The target is the co-chaperone protein HscB homolog from Gammaproteobacteria.

Target sequence: MARSWILVAKDSMKASYSITRMLKMHAGAAKALTFRDVLIHPSLPPNLTQNYFELFSLPQQYAVECSELDARYRKLQHTVHPDRFVSAGDQERRVSMQQATHINEAYQVLKDPLRRGRYLLELRGHAIEDQQTTHQDAEFLMQQIELREALGDIRRQDDPLQALDRLAREVQAQYRALESALAQALDAGEETEQAVSLVLKMQYFMRLQSEVQELEADLEDELD

Starting minibinder sequence: GDDDDERRLAREVVARLRITILDVYLYRDDNRGYLDDDERDILTELIGALKVLARAVAARDPDETARAHARVVRVLAAFFRHARRRR

Modelled complex:
Amino acid sequence: MARSWILVAKDSMKASYSITRMLKMHAGAAKALTFRDVLIHPSLPPNLTQNYFELFSLPQQYAVECSELDARYRKLQHTVHPDRFVSAGDQERRVSMQQATHINEAYQVLKDPLRRGRYLLELRGHAIEDQQTTHQDAEFLMQQIELREALGDIRRQDDPLQALDRLAREVQAQYRALESALAQALDAGEETEQAVSLVLKMQYFMRLQSEVQELEADLEDELD
Amino acid sequence: GDDDDERRLAREVVARLRITILDVYLYRDDNRGYLDDDERDILTELIGALKVLARAVAARDPDETARAHARVVRVLAAFFRHARRRR
Repeated sequence: MARSWILVAKDSMKASYSITRMLKMHAGAAKALTFRDVLIHPSLPPNLTQNYFELFSLPQQYAVECSELDARYRKLQHTVHPDRFVSAGDQERRVSMQQATHINEAYQVLKDPLRRGRYLLELRGHAIEDQQTTHQDAEFLMQQIELREALGDIRRQDDPLQALDRLAREVQAQYRALESALAQALDAGEETEQAVSLVLKMQYFMRLQSEVQELEADLEDELD
Repeated sequence: GDDDDERRLAREVVARLRITILDVYLYRDDNRGYLDDDERDILTELIGALKVLARAVAARDPDETARAHARVVRVLAAFFRHARRRR
């Protein structure tokens, strides 16, 4: 007898959810076993109540002048560096090290367009779950799949490094476009729902950038 | 009618399958350092099987959908059999 289309489609839907759940459970077990994922900076007590923008005396907004951030980072690090407290007691040197670590963490967050956007959303009360990065933009999902197919086909091209460079430029252009849209959503309109969507999309492109970089390194090694 | 319901179901299943394809891509890449070559190959095959399943669902072809679904199940079972041996 021919199988009912509805039953076959529902089985495929169930399989789809099961795969995602199984991979998440498997990833959790793998992460529990790796020193990289549990590599511990000492648990630092909160010594500062300022948010990262306040720490650097910058406006709380997405648009950040990178040269200004860099300059403020260097100045703050100089004022708290442990070497400036050599004659101080051990506790004062520990506090200085904790402050230097905190300043570096804040700098790394604000310097990165994606982490800055996530942080600003968190300050506005809209934390983004790491596991809930997918949403129902069908065009975006197709674009991501097509880009990853193109990445998988690179080795079969006549000139793989040239093909990869073209793909890398496209991925970077899409990421920059999302960054510009995020700046508009956060700074001009406070369009929180759109900003969350843009951050989620930026996360997919950042991972794709990492895949492009890894393949580039592999191809350069193989051509040696 | 029934045909409209089937079209809606097909679109929903295809959308979910596309999310799953991206989840497998991300899993494979995020865990590159912990996966051996065989595990990476099986996950790559799973991506291909899921793509075939998505096309079969989009075409609303029940026989091809059943065959593609069975292939997805077999590939997934192979992944977990291999992972069990590494314990």

All structures and binding outcomes described here are computed predictions, not laboratory measurements.

## Design 1: Thr20 to Val, Tyr25 to Arg

Substituting Thr20 to Val and Tyr25 to Arg, both in the binder's first helix, lowers predicted affinity. In the starting design, binder Thr20 hydrogen-bonds to the backbone of target Ser16, and binder Tyr25 lies against target Arg148. Valine has no hydroxyl for that bond, and arginine would put one positive charge beside another. Either could be costly, but the variant cannot be placed reliably on the target, and this design does not separate the two effects. The starting design remains the incumbent.

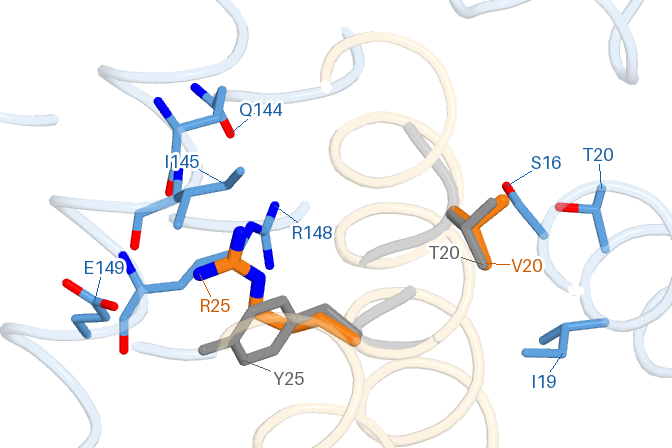
Thr20 to Val and Tyr25 to Arg, overlaid on the incumbent's pose, with old side chains in gray, new ones in orange and target residues, including Ser16, Ile19 and Arg148, in blue. In every panel, a dashed line is a polar contact in that particular model; some don't hold up in repeat predictions, and the text doesn't count them.

## Design 2: Asp29 to His

Asp29 to His, in the first helix, is favored by the calculation. The aspartate sits close to target Glu211, pairing two negative charges. Histidine keeps the contact with Glu211, reaches target Glu214 and hydrogen-bonds to target Ser210. Relief of repulsion is a likely reason for the gain, perhaps helped by the new contacts. This design becomes the incumbent.

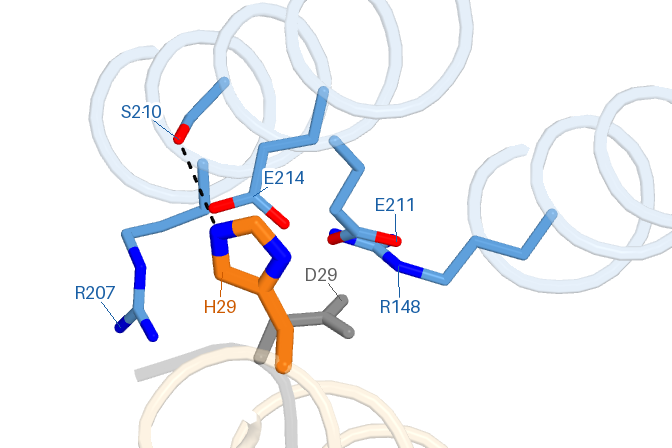
Asp29 to His, with target Ser210, Glu211 and Glu214.

## Design 3: Leu26 to Asp

With Leu26 to Asp, one helical turn earlier, predicted affinity is much higher. The leucine rests against target Tyr204 and Arg207, whereas the aspartate forms salt bridges with both Arg148 and Arg207 of the target. Pairing with these arginines appears to outweigh the lost hydrophobic contact and the like charge of nearby target Glu211. The new incumbent carries both Asp26 and His29.

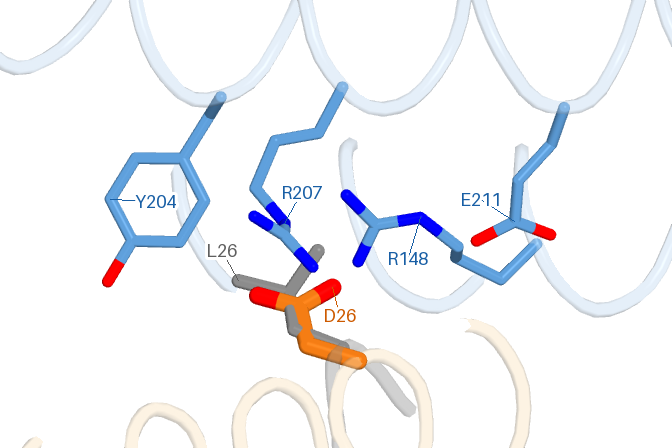
Leu26 to Asp, among target Arg148, Tyr204, Arg207 and Glu211.

## Design 4: Glu6 to Leu, Ala10 to Val

Glu6 to Leu and Ala10 to Val, early in the first helix, together leave predicted affinity about the same. Both positions touch target Trp5 before and after, while position 6 loses its contact with target Ile6. Adding hydrophobic surface around the tryptophan brings no evident net benefit, and neither substitution is kept.

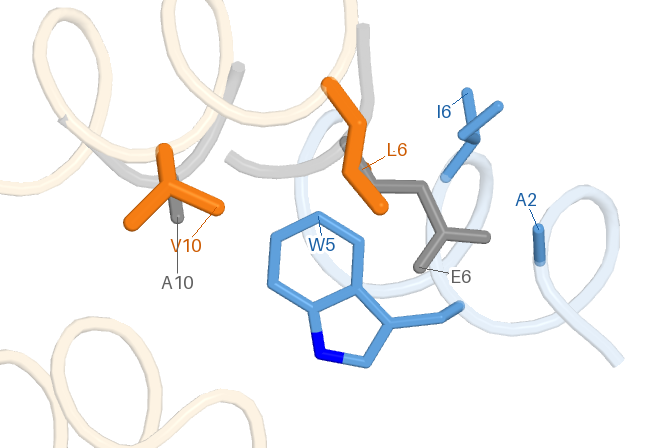
Glu6 to Leu and Ala10 to Val, beside target Ala2, Trp5 and Ile6.

## Design 5: Asp30 to Trp

Asp30 to Trp, late in the first helix, is neither favored nor disfavored. The aspartate forms salt bridges with target Lys31 and Arg207; the tryptophan only grazes target Phe35 and Ser210. Those bridges may be worth little, or new contacts from binder His29 and Arg32 to target Glu214 may offset their loss. The incumbent keeps Asp30.

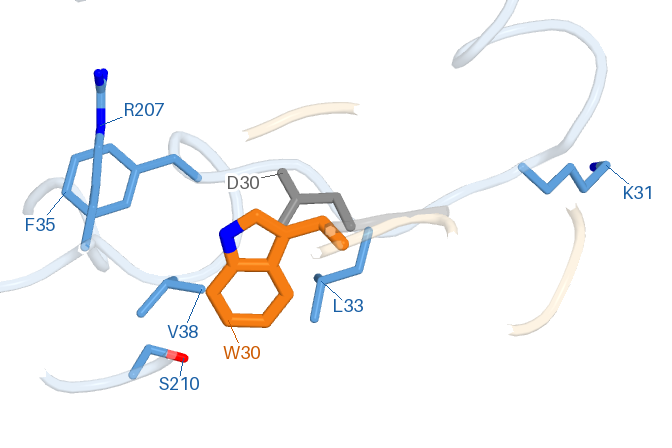
Asp30 to Trp, with target Lys31, Phe35, Arg207 and Ser210.

## Design 6: Leu22 to Gly

Leu22 to Gly, in the first helix, is strongly disfavored by the calculation. The leucine nestles among target Leu141, Gln144, Ile145, Arg148 and Tyr204. Glycine has no side chain to fill that space and also tends to destabilize helices. Both effects are plausible, although the variant yields no dependable model of the complex in which to check them. Leu22 stays.

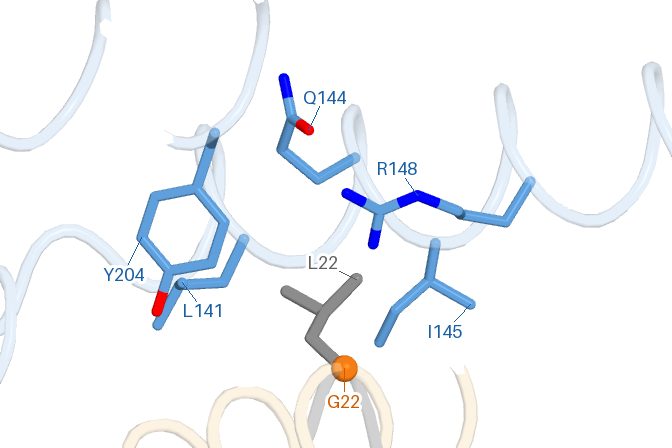
Leu22 to Gly, overlaid on the incumbent's pose, with target Leu141, Gln144, Ile145, Arg148 and Tyr204.

## Design 7: Tyr34 to Met, Asp61 to Tyr

Combining Tyr34 to Met in the first helix with Asp61 to Tyr in a loop makes no appreciable difference to predicted affinity. Neither side chain at position 34 has a lasting target contact, and either residue at position 61 merely brushes target Trp5. These sites seem too peripheral for the substitutions to matter, and the incumbent stands.

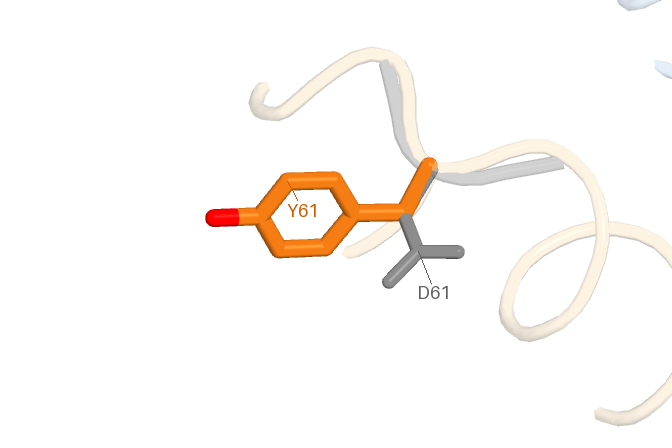
Asp61 to Tyr, with no target residue near enough to be drawn.

## Design 8: Ala15 to Thr, Leu46 to Trp

Ala15 to Thr in the first helix and Leu46 to Trp in the second give much lower predicted affinity. Position 15 stays in marginal contact with target Ala138 and Leu141. Binder Leu46 has no consistent target partner, but the tryptophan hydrogen-bonds to target Ser16 and presses against target Ile19. The binder shifts, and its Leu9 and Ala10 lose contact with target Trp5.

The bulky ring may be displacing the binder, though its effect cannot be separated from that of the threonine. New local contacts evidently do not guarantee a better overall fit. Both substitutions are dropped.

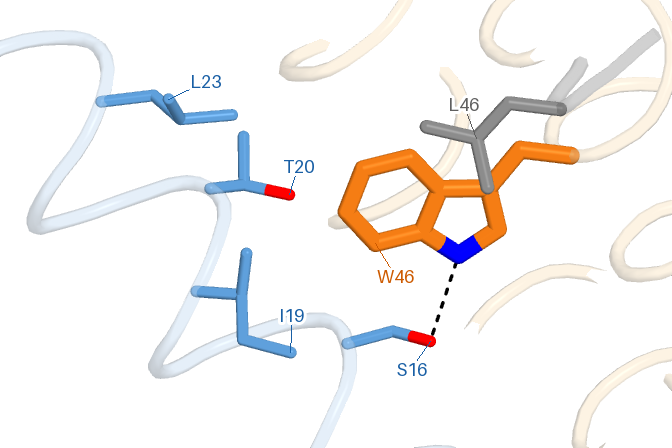
Leu46 to Trp, with target Ser16, Ile19, Thr20 and Leu23.

## Design 9: Ile21 to Gln

For Ile21 to Gln, in the first helix, predicted affinity is far lower. Both side chains touch target Ile145, so the contacts alone do not explain the drop. A reasonable inference is that a polar amide is a poor partner for this hydrophobic surface, giving up water without gaining a hydrogen bond to the target. The incumbent retains Ile21.

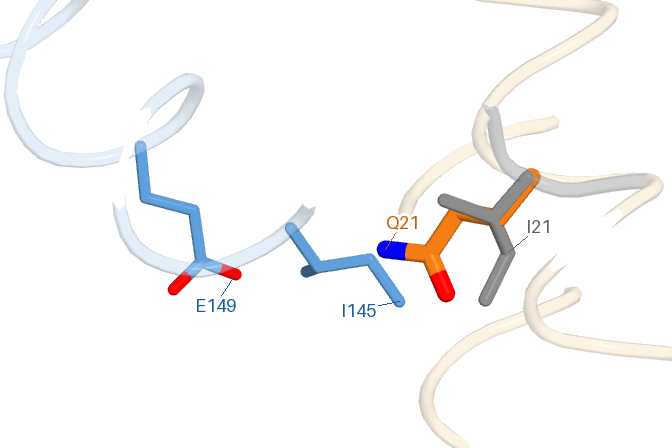
Ile21 to Gln, near target Ile145 and Glu149.

## Design 10: Leu53 to Tyr

Leu53 to Tyr, in the second helix, comes out level with the incumbent in the calculation. Tyrosine keeps the contact with target Ser12 and adds a hydrogen bond to it. Other contacts are traded: binder Leu17 gains target Ser16, for example, while binder His69 loses target Asp11. The gains and losses may cancel, and Leu53 is kept.

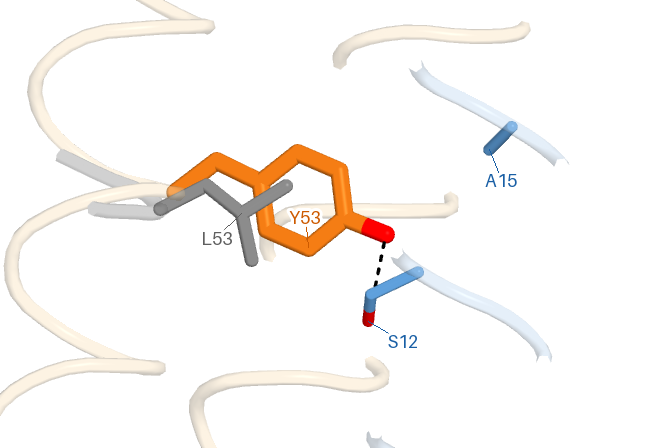
Leu53 to Tyr, beside target Ser12 and Ala15.

## Design 11: Leu46 to Gln

Leu46 to Gln leaves predicted affinity essentially unchanged. Unlike the leucine, the glutamine reaches from the second helix to target Ile19, but to no clear advantage. The position thus tolerates a slender polar side chain, which is compatible with bulk being the problem in Design 8 without proving it. The substitution is not carried forward.

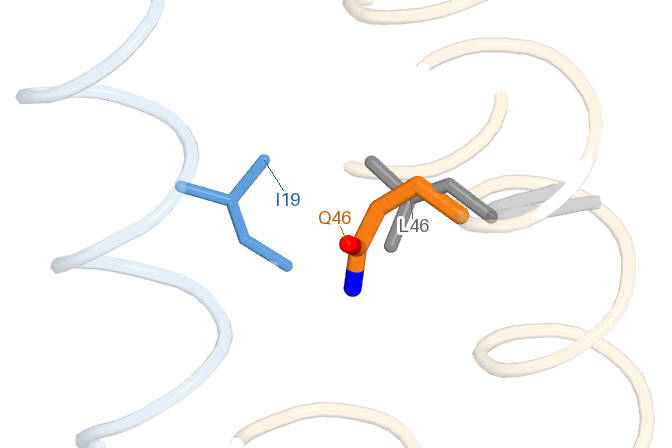
Leu46 to Gln, next to target Ile19.

## Design 12: Leu50 to Phe

Leu50 to Phe, one turn along the second helix, is neutral in the calculation. The ring turns a glancing contact with target Ile19 into a fuller one. Binder Thr20 and Leu76 already touch that isoleucine, so there may be little to gain by covering it further. The incumbent is unchanged.

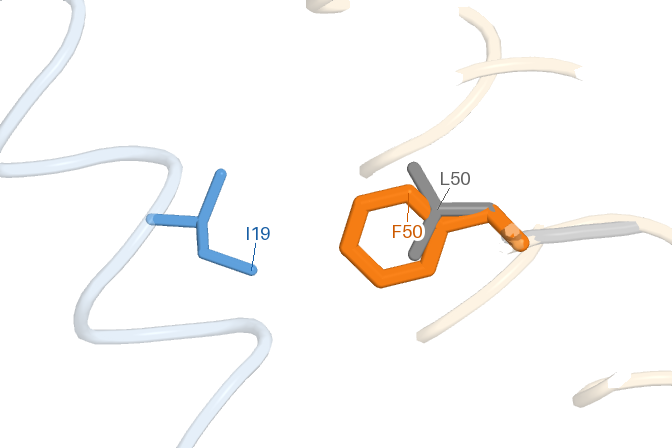
Leu50 to Phe, with target Ile19.

## Design 13: Glu6 to Lys

With Glu6 to Lys, predicted affinity holds about steady. Lysine lies against target Trp5 and Ile6 just as glutamate does. Tolerance of a charge reversal suggests that this end of the first helix has no important electrostatic partner for position 6. Glu6 remains.

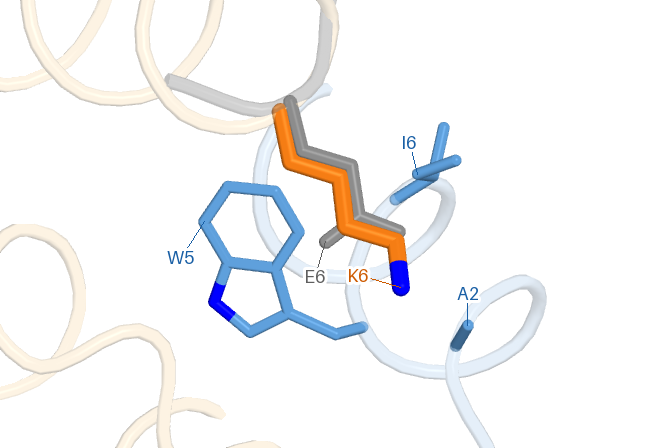
Glu6 to Lys, near target Ala2, Trp5 and Ile6.

## Design 14: Tyr25 to Arg

Tyr25 to Arg, now on its own, is heavily disfavored by the calculation. The tyrosine ring lies against target Arg148, and replacing it with a cation probably exchanges a favorable contact for repulsion. This remains an inference, since the variant's bound position is uncertain. The substitution could account for the loss in Design 1, although the incumbent differs and the effect of Thr20 to Val is still unknown. Tyr25 is retained.

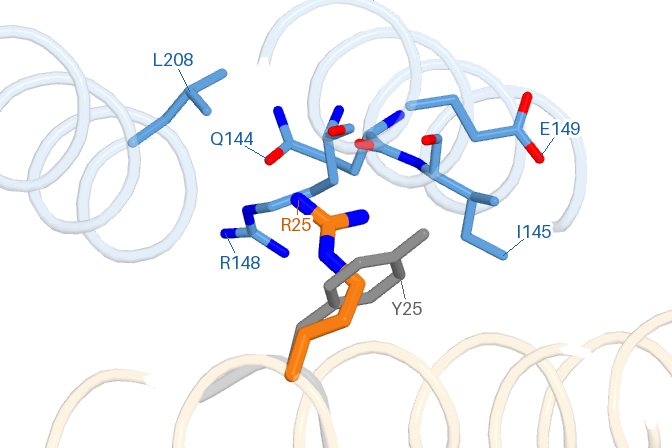
Tyr25 to Arg, overlaid on the incumbent's pose, with target Ile145, Arg148 and Glu149.

## Design 15: Glu6 to Arg

Glu6 to Arg produces no clear change in predicted affinity. Arginine preserves the contacts with target Trp5 and Ile6. Together with the lysine result, and the leucine in Design 4, this suggests that binder position 6 accepts quite different chemistries. The incumbent again keeps its glutamate.

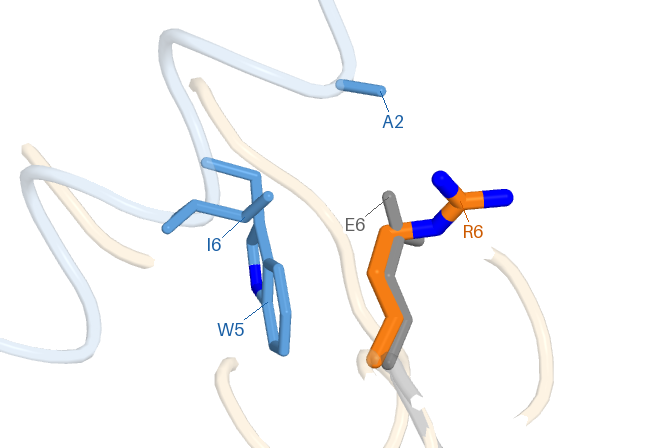
Glu6 to Arg, with target Ala2, Trp5 and Ile6.

## Design 16: Arg16 to Ala

Arg16 to Ala, midway along the first helix, is neither favored nor disfavored. Alanine still touches target Tyr17 but cannot make the arginine's hydrogen bond to target Thr20. That bond seems to add little, perhaps because ordering a long, flexible side chain costs about as much as the bond returns. Arg16 stays.

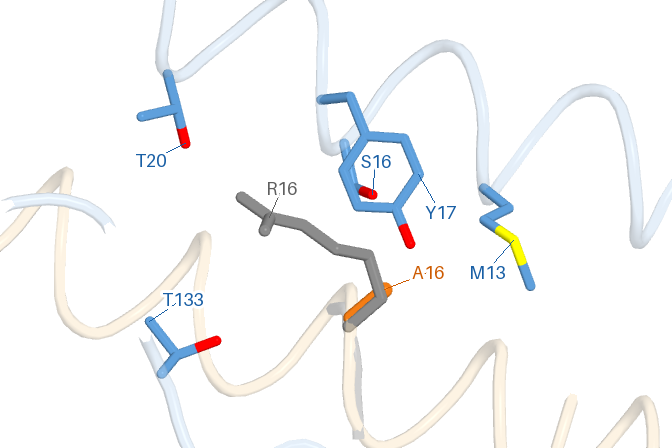
Arg16 to Ala, with target Met13, Tyr17 and Thr20.

## Design 17: Thr65 to Gln

After Thr65 to Gln, in the third helix, predicted affinity is about equal to the incumbent's. Both residues rest on target Val8, and the longer amide finds no hydrogen-bond partner on the target. Neighboring binder Ala66 loses its contact with Val8 at no evident cost. The substitution is not adopted.

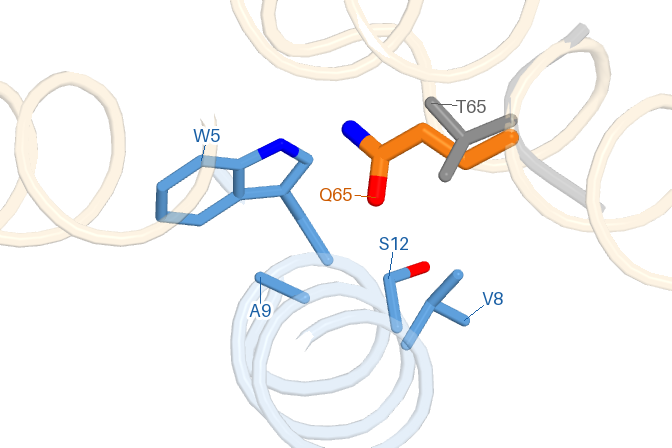
Thr65 to Gln, near target Trp5, Val8, Ala9 and Ser12.

## Design 18: Arg18 to Leu, Leu76 to Ala

Arg18 to Leu in the first helix and Leu76 to Ala in the third are together favored by the calculation. Binder Leu18 gives up the arginine's hydrogen bond to the backbone of target Ala138 and sits against target Ala138, Leu141, Met142 and Ile145. Binder Ala76 keeps a contact with target Ile19 but no longer reaches target Met22. Elsewhere, binder Tyr25 gains a hydrogen bond to target Glu149.

Leucine plausibly suits its nonpolar surroundings better than a charged residue, and the smaller alanine may let the helices settle differently. Neither substitution is tested alone, so the credit belongs to the pair. This design becomes the incumbent.

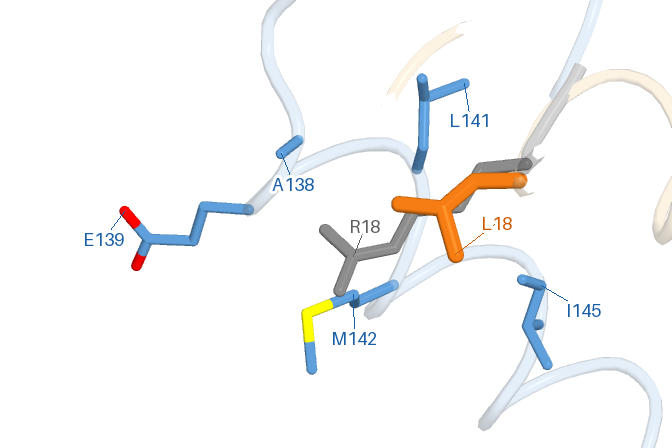
Arg18 to Leu, with target Ala138, Leu141, Met142 and Ile145.

## The final design and what the target wants

Design 18 is the best overall, with much higher predicted affinity than the start and a confidently modelled interface. It carries Arg18 to Leu, Leu26 to Asp, Asp29 to His and Leu76 to Ala.

Final sequence: GDDDDERRLAREVVARLLITILDVYDYRHDNRGYLDDDERDILTELIGALKVLARAVAARDPDETARAHARVVRVAAAFFRHARRRR

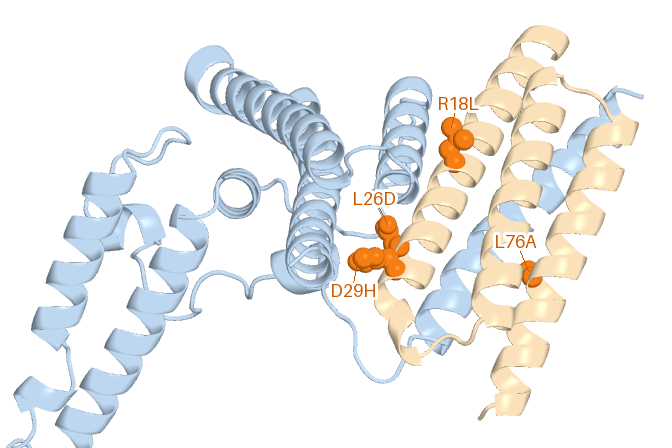
The final complex, with the target in pale blue, the binder in pale orange and the side chains that differ from the start as orange spheres.

The predictions favor a binder whose first helix matches both a hydrophobic patch on the target and the charges beside it. Binder Ile21 and Leu22 supply nonpolar bulk around target Ile145, and Leu18, favored together with Ala76, fits the same pattern. A polar amide at position 21 and glycine at position 22 are both strongly disfavored.

Among the charges, the calculation prefers tyrosine over arginine at binder position 25, against target Arg148. It favors aspartate at position 26, where it can bridge target Arg148 and Arg207, but histidine over aspartate at position 29, next to target Glu211. The same acidic side chain is thus an asset at one site and a liability a turn away.

Binder positions 6, 10, 16, 30, 34, 50, 53, 61 and 65 tolerate the substitutions tried without predicted gain. Position 46 accepts glutamine, but tryptophan there combined with Thr15 is best avoided. Overall, the predictions reward matching hydrophobicity and charge along binder positions 18 to 29 more than adding contacts elsewhere.